The starting design is a 125-residue nanobody (VHH) directed at inositol-phosphate phosphatase.

Target sequence: MLRVAMSHPDYTTPEQKRALLGLAEPGVEARPCGSAGLEYLAVARGDLDAVAFSWELAWDHAAGLLLVTEAGGAHLTVAGEPFRITGPNVLPFTAARDEATARRIRELLT

Starting design: QVQLQESGGGLVQPGGSLRLSCAASGFTLSNYAMGWFRQAPGKEREFVAASVSLLGLTNYADSVKGRFTISTDNAKNTVYLQMNSLNSGDTAVYYCAAGRSRRIYGGEPSGDNYWGQGTQVTVSS

Predicted starting complex, target first:
């Protein structure tokens, strides 16, 4: 069971919602993101397996992505590239507890 | 094990309303997309409506937009189809489906879906 925090439906366009359809699948327990920073901390601590986000603003991601990578995790866009703080990225992207989990989440999203 | 049970079908006059129910067991609604499909005699099973409650997404066939509403009650693990302004073209067996979000939301019937037994809706004057 993969535990995933995703872009909150209240703050996404229909197109952004459709890009996350793959998370409504057996074996995934997805929930709306509360606070991006706290979700990244949860991934780094092992309380959450991954995040899947549909936005790029560097202010929301820079510290969290560092926490995840320093804890042994990885991040990956749906295009198969690492997320770039300066952009542009093909969205959504995932940041996960390890590389295998990041690849698994990317597969669900594509 | 996943089970789907439809109810609420029947005979209704043109212009009338009917609400179908689909009780799901063996899974949590947020893990699947839910859909309604229908099949009239001599026709292929066709998409009616879909809901992906996790994402707050719904989709409708053009022929039912504005007349039909899909909804969910997570506490009862049940999906509904409210059908208003019914006409003879809506006569069919209605099936509840659960499955992969991309296929159900996209209106694609699949053998991999979980299917209910169907409930007959007949619109006749």

All structures and binding outcomes here are computed, and none is measured. Residues are numbered sequentially along each chain, without an antibody numbering scheme.

The binder sits over a target helix and the loop that follows it. Binder V52, L55 and L57 of CDR2 and S101 and Y105 of CDR3 surround the helix's L21, while binder L54 lies against target M6, L23, A24 and A30. CDR1 meets target loop residues E25 and P26, and binder R102 hydrogen-bonds to the backbone of a second helix. Each design is made from, and compared with, the baseline, meaning the best design so far.

## Design 1: G56->D

Carrying G56->D, the binder is predicted to bind better than the baseline. In CDR2, glycine only grazes target K17, whereas aspartate rests against target P9. That added packing may outweigh the nearby negative charge of target D10. The substitution is kept.

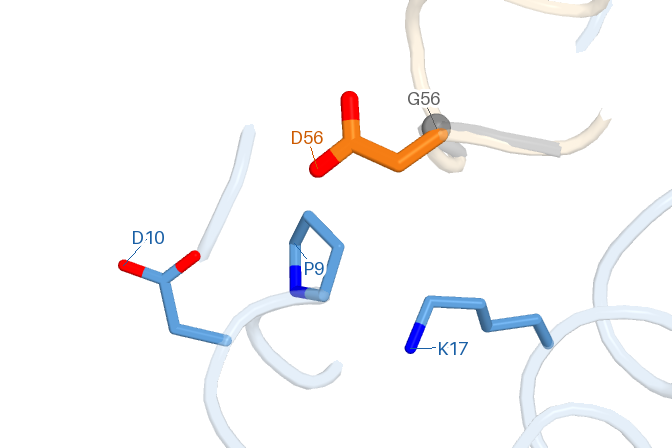
G56->D near target P9, D10 and K17, with the old side chain gray, the new one orange and target residues blue. These views use one predicted model apiece and draw its polar contacts as dashes; some don't hold up in repeat predictions, and the text doesn't count them.

## Design 2: L54->F

Taken alone, L54->F is expected to weaken binding, so leucine stays. Phenylalanine keeps the contacts with target M6, A24 and A30 and adds L23. The contacts do not explain the loss, though a rigid ring may fit this nonpolar patch less comfortably.

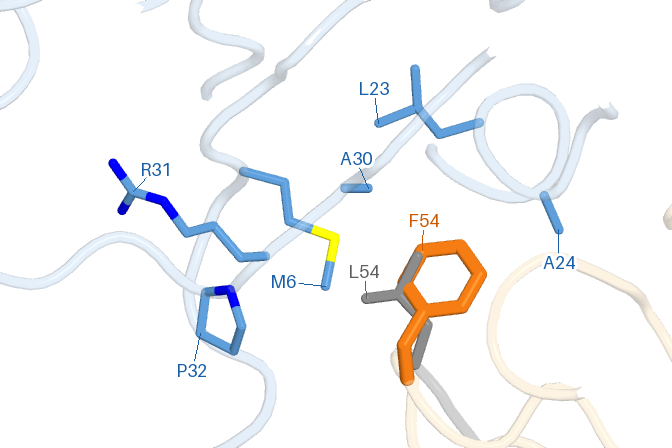
L54->F among target M6, L23, A24 and A30.

## Design 3: Y32->F

After Y32->F, the modelled binder holds the target about as tightly as the baseline does. Either ring in CDR1 lies against target P26, suggesting that the hydroxyl contributes little. The baseline is unchanged.

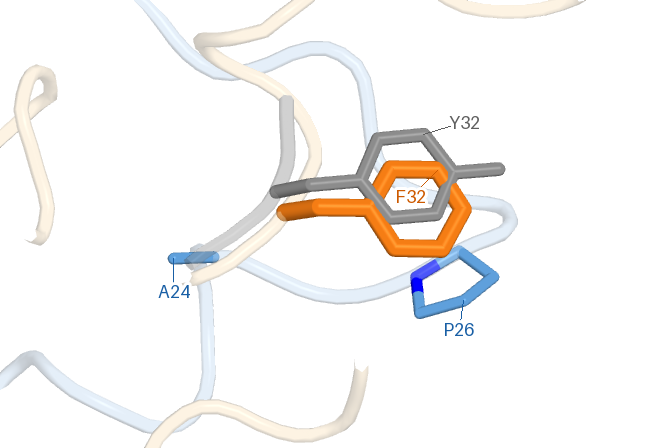
Y32->F beside target A24 and P26.

## Design 4: R102->W

Once R102->W is made, predicted binding is far weaker, and the change is dropped. Tryptophan touches target L21 and G22 but gives up arginine's hydrogen bonds to the backbone of L108 and L109. Binder S101 also loses contact with target A24. Nonpolar bulk seems a poor replacement for those polar links.

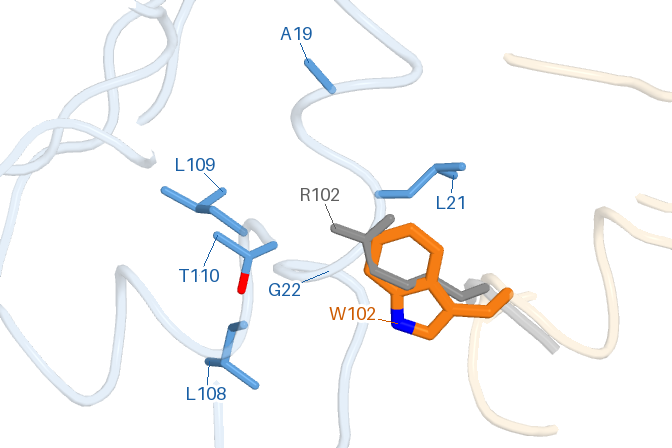
R102->W with target L21, G22, L108 and L109.

## Design 5: S101->A

By prediction, S101->A leaves the binder binding more tightly, and it joins the baseline. Serine's hydrogen bond to the backbone of target L21 goes, packing against L21 and A24 remains, and a backbone-to-backbone hydrogen bond forms with A24. The smaller side chain may let the two main chains settle together.

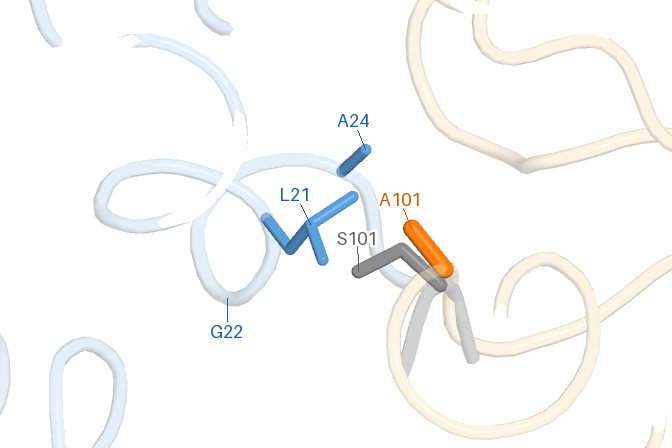
S101->A next to target L21, G22 and A24.

## Design 6: A101->I

With A101->I, the binder is predicted to bind far worse, so alanine stays. No reliable bound structure emerges. Alanine sits against target L21 and A24, where a branched side chain plausibly lacks room.

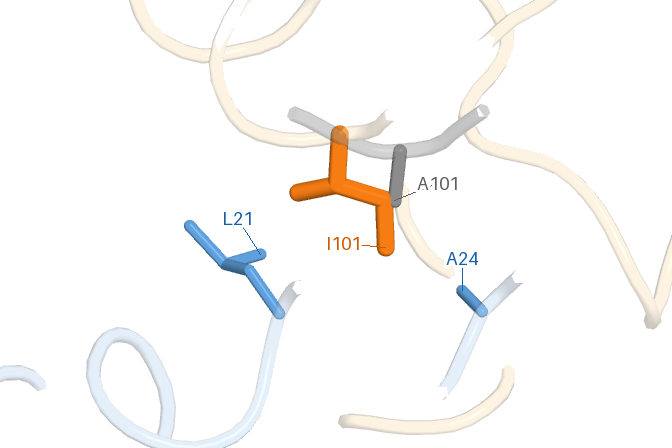
A101->I laid onto the earlier design's pose, near target L21 and A24.

## Design 7: Y105->W

On its own, Y105->W is expected to loosen binding and is not kept. Both rings contact target R18 and L21, but binder A101 no longer packs against target A24. The larger ring may shift CDR3 without gaining a new partner.

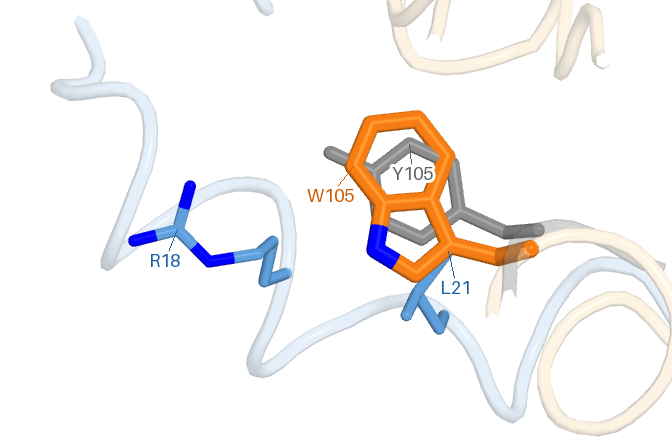
Y105->W against target R18 and L21.

## Design 8: A33->G/R102->K/G111->E

After A33->G/R102->K/G111->E, the computed hold on the target is tighter, and all three carry forward. Lysine hydrogen-bonds to the target backbone at L108 and T110, in place of L108 and L109, and also lies against L21 and G22. Binder position 33 loses a faint contact with target A24, and 111 has no stable partner before or after. Lysine's mix of packing and hydrogen bonding is a plausible cause, but its effect is not isolated.

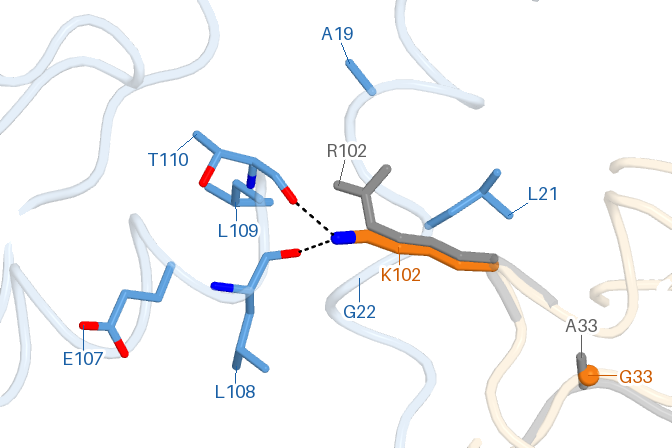
R102->K and A33->G with target L21, G22, L108 and T110.

## Design 9: Y32->H/Y105->M

With Y32->H/Y105->M in place, the binder is modelled to bind more loosely, and neither is kept. Histidine still meets target P26, but methionine loses target R18 and only brushes L21. Losing the ring's broad cover of the helix may be the cost, although histidine could contribute.

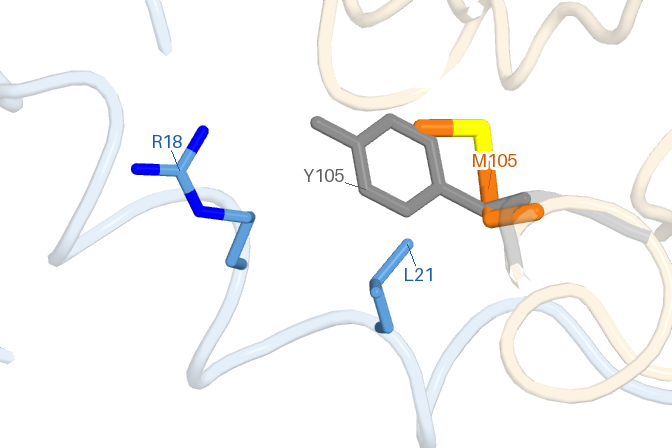
Y105->M beside target R18 and L21.

## Design 10: N31->H/L55->I/G99->D

N31->H/L55->I/G99->D leaves predicted binding weaker, so the baseline stands. Histidine keeps the backbone bond to target E25 and adds a hydrogen bond and packing with E29. Isoleucine retains leucine's target partners M6, K17, L20 and L21, while position 99 loses its light touch on target A24. Binder L54 gains target L23, but binder D56 leaves target P9 and D10. These mixed changes single out no cause.

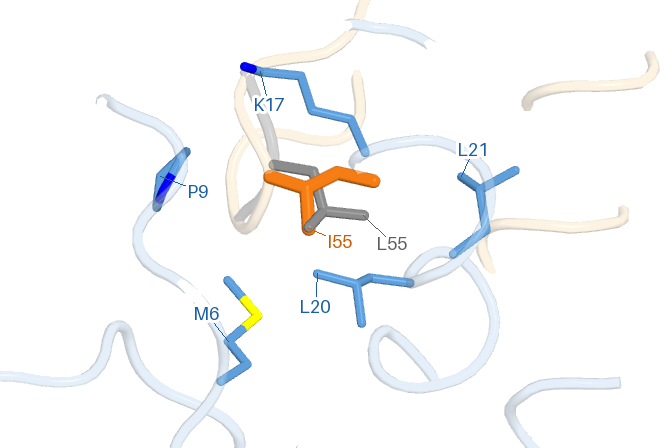
L55->I among target M6, K17, L20 and L21.

## Design 11: L55->W

Carrying L55->W, the binder is expected to bind far worse and cannot be placed on the target with confidence. Leucine, which stays, nestles between target M6 on a strand and K17, L20 and L21 on the helix. That space is probably too narrow for tryptophan.

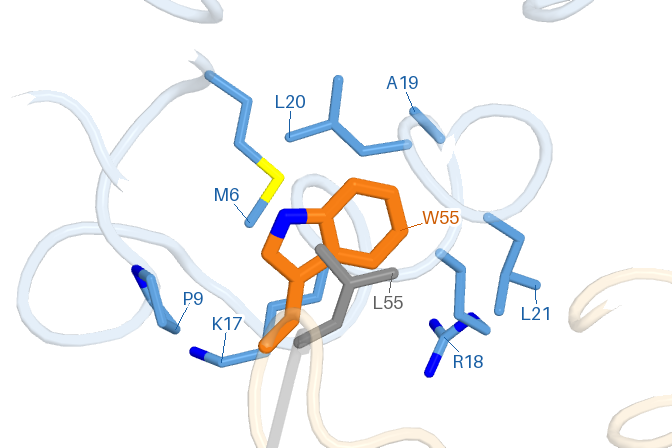
L55->W laid onto the earlier design's pose, among target M6, K17, L20 and L21.

## Design 12: N113->D

Taken alone, the N113->D variant is predicted to bind about as tightly as the baseline and is not retained. Neither residue at this CDR3 position makes lasting contact with the target. Binder L54 picks up target L23 without evident benefit.

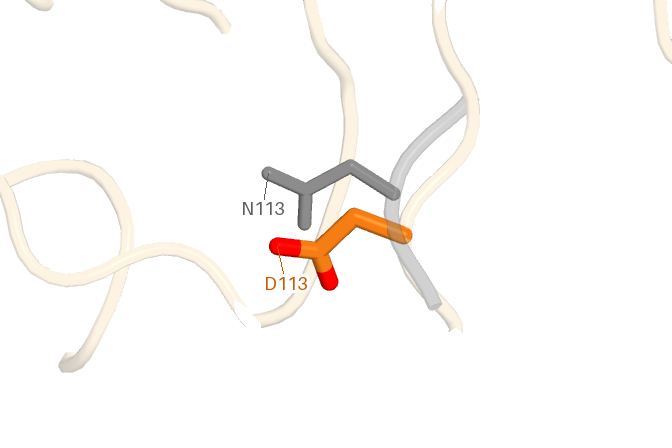
N113->D, with no target residue close enough to be drawn.

## Design 13: R100->A/K102->R/E111->D

After R100->A/K102->R/E111->D, the modelled hold is about the same, and the baseline stays. Alanine reduces packing against target E25 to a glancing touch, R102 keeps only the backbone bond to target L108, and position 111 remains out of contact. The thinner contacts do not explain the tie, which cautions against crediting lysine alone for design 8.

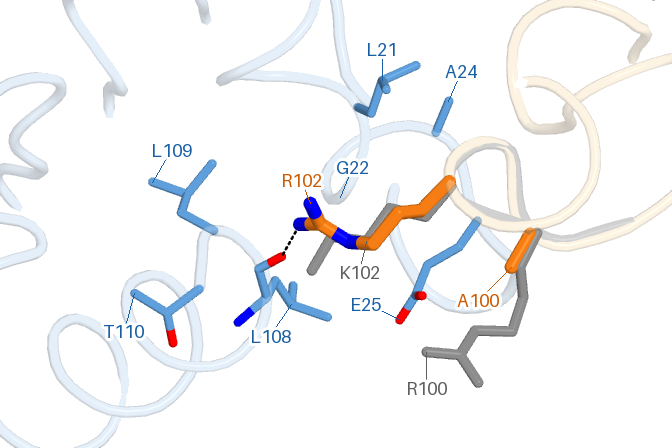
K102->R and R100->A with target L21, G22, E25, L108 and T110.

## Design 14: S30->Y/Y32->L

Once S30->Y/Y32->L is introduced, the binder is predicted to bind more tightly, and both enter the baseline. Leucine contacts target E25 as well as P26, while position 30 trades a faint contact with target A24 for faint ones with A30 and P32. Binder N31 gains a hydrogen bond to the backbone of target A30, and binder L54 reaches target L23. CDR1 appears to seat better, through either substitution or both.

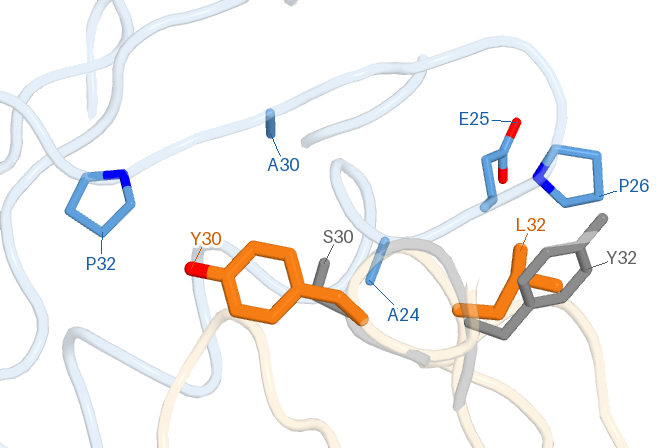
Y32->L and S30->Y with target E25, P26, A30 and P32.

## Design 15: L54->N

L54->N is expected to leave binding far weaker and is discarded. Of leucine's target partners M6, L23, A24 and A30, asparagine keeps only M6. Binder N31 loses its bond to target A30, and binder D56 parts from target P9 and D10. A polar amide seems ill suited to this patch, whose packing may also steady neighboring contacts.

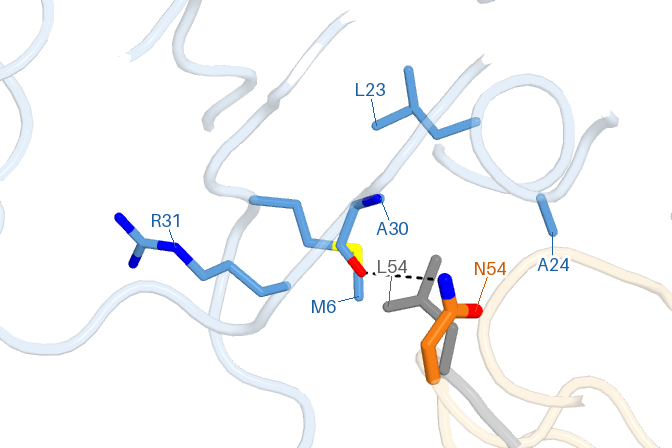
L54->N among target M6, L23, A24 and A30.

## Design 16: N31->L/A101->V

Carrying N31->L/A101->V, the binder has far worse predicted binding and no dependable pose, so neither is kept. Leucine lacks the amide that bonds to the backbone of target A30, and valine may crowd target A24. Either could be responsible.

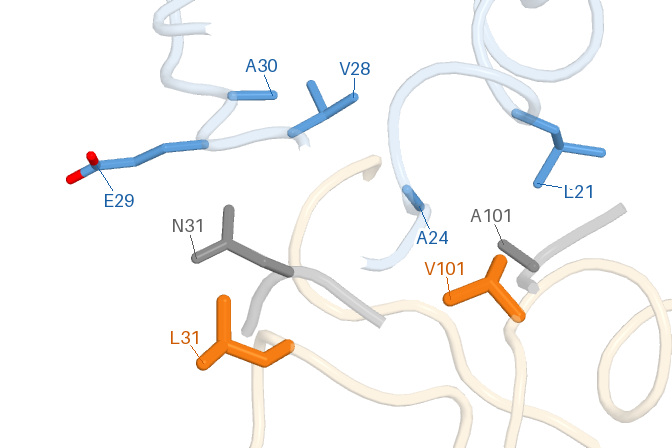
A101->V and N31->L with target L21, A24, E29 and A30.

## Design 17: L32->Q/R100->E/A101->F

Taken together, L32->Q/R100->E/A101->F is expected to weaken binding and is set aside. Glutamine keeps target E25 and P26, and phenylalanine packs against target L21 and A24 but lacks alanine's backbone bond. Glutamate puts a like charge beside target E25, where arginine had packed. Binder D56 gains target K17, but binder N31, V52 and L54 lose their links to target E25, L21 and L23, respectively. Repulsion and bulk may both disturb the fit.

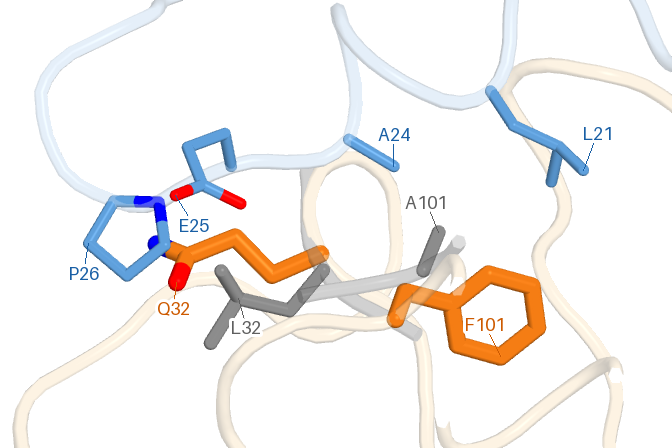
L32->Q and A101->F with target L21, A24, E25 and P26.

## Design 18: G33->Y/A101->Q

After G33->Y/A101->Q, the computed hold is far looser, and the baseline stands. There is no trustworthy pose to inspect. Both small binder residues lie near target A24, so enlarging them may obstruct the approach to that loop.

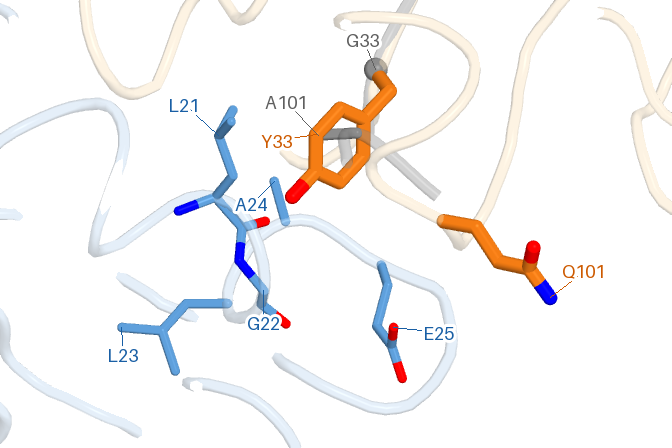
A101->Q and G33->Y laid onto the earlier design's pose, near target L21, A24 and E25.

## Design 19: N31->H/G99->V/A101->F

With N31->H/G99->V/A101->F in place, predicted binding is far weaker, no convincing pose is found, and none is kept. H31 and F101 each allowed a pose in earlier, weaker designs. Their combination, or valine's added bulk near target A24, may exceed what the interface can absorb.

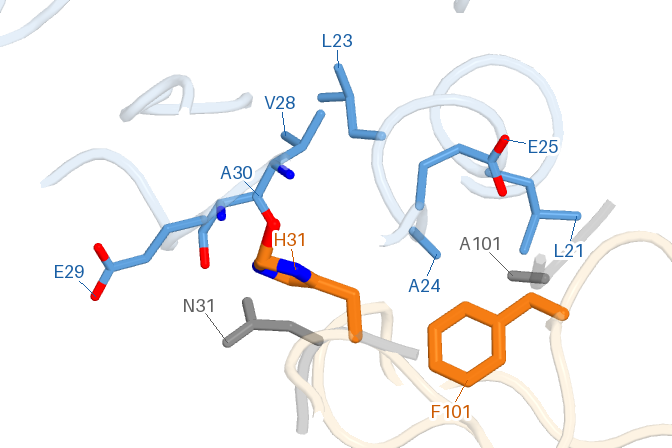
N31->H and A101->F with target L21, A24, E25, E29 and A30.

## The resulting binder

The best overall is design 14, predicted to bind far better than the starting design, with a confidently modelled interface. It carries S30->Y/Y32->L/A33->G/G56->D/S101->A/R102->K/G111->E.

Final sequence: QVQLQESGGGLVQPGGSLRLSCAASGFTLYNLGMGWFRQAPGKEREFVAASVSLLDLTNYADSVKGRFTISTDNAKNTVYLQMNSLNSGDTAVYYCAAGRAKRIYGGEPSEDNYWGQGTQVTVSS

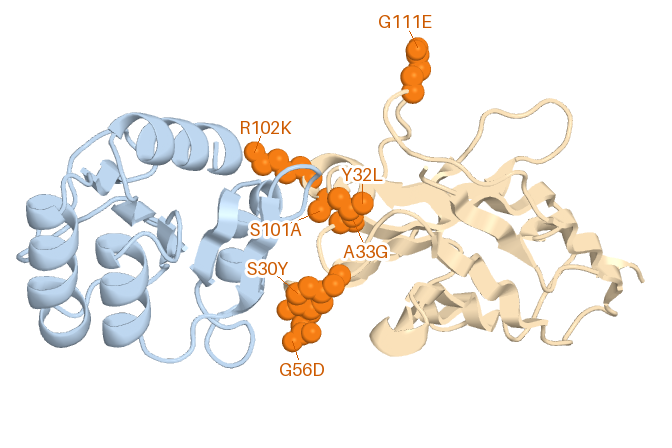
The whole final complex, with the target pale blue, the binder pale orange and side chains that differ from the start as orange spheres.

The predictions favor a nonpolar core, with binder V52, L55, L57 and Y105 around target L21, and binder L54 on the patch beside target M6. Leucine is the best residue tried at 54 and 55, and tyrosine at 105. At the edge, aspartate at binder 56 is preferred to glycine.

Around that core, they favor hydrogen bonds to the target backbone: binder N31 to target E25 and A30, a small alanine at 101 to target A24, and a long, basic lysine or arginine at 102 to target L108. Binder L32, introduced together with Y30, covers target E25 and P26.

They argue against tryptophan at binder 55, 102 or 105, a polar amide or aromatic ring at 54, and anything larger than alanine at 101. Extra contacts alone are a poor guide, since several designs add them and still lose predicted affinity.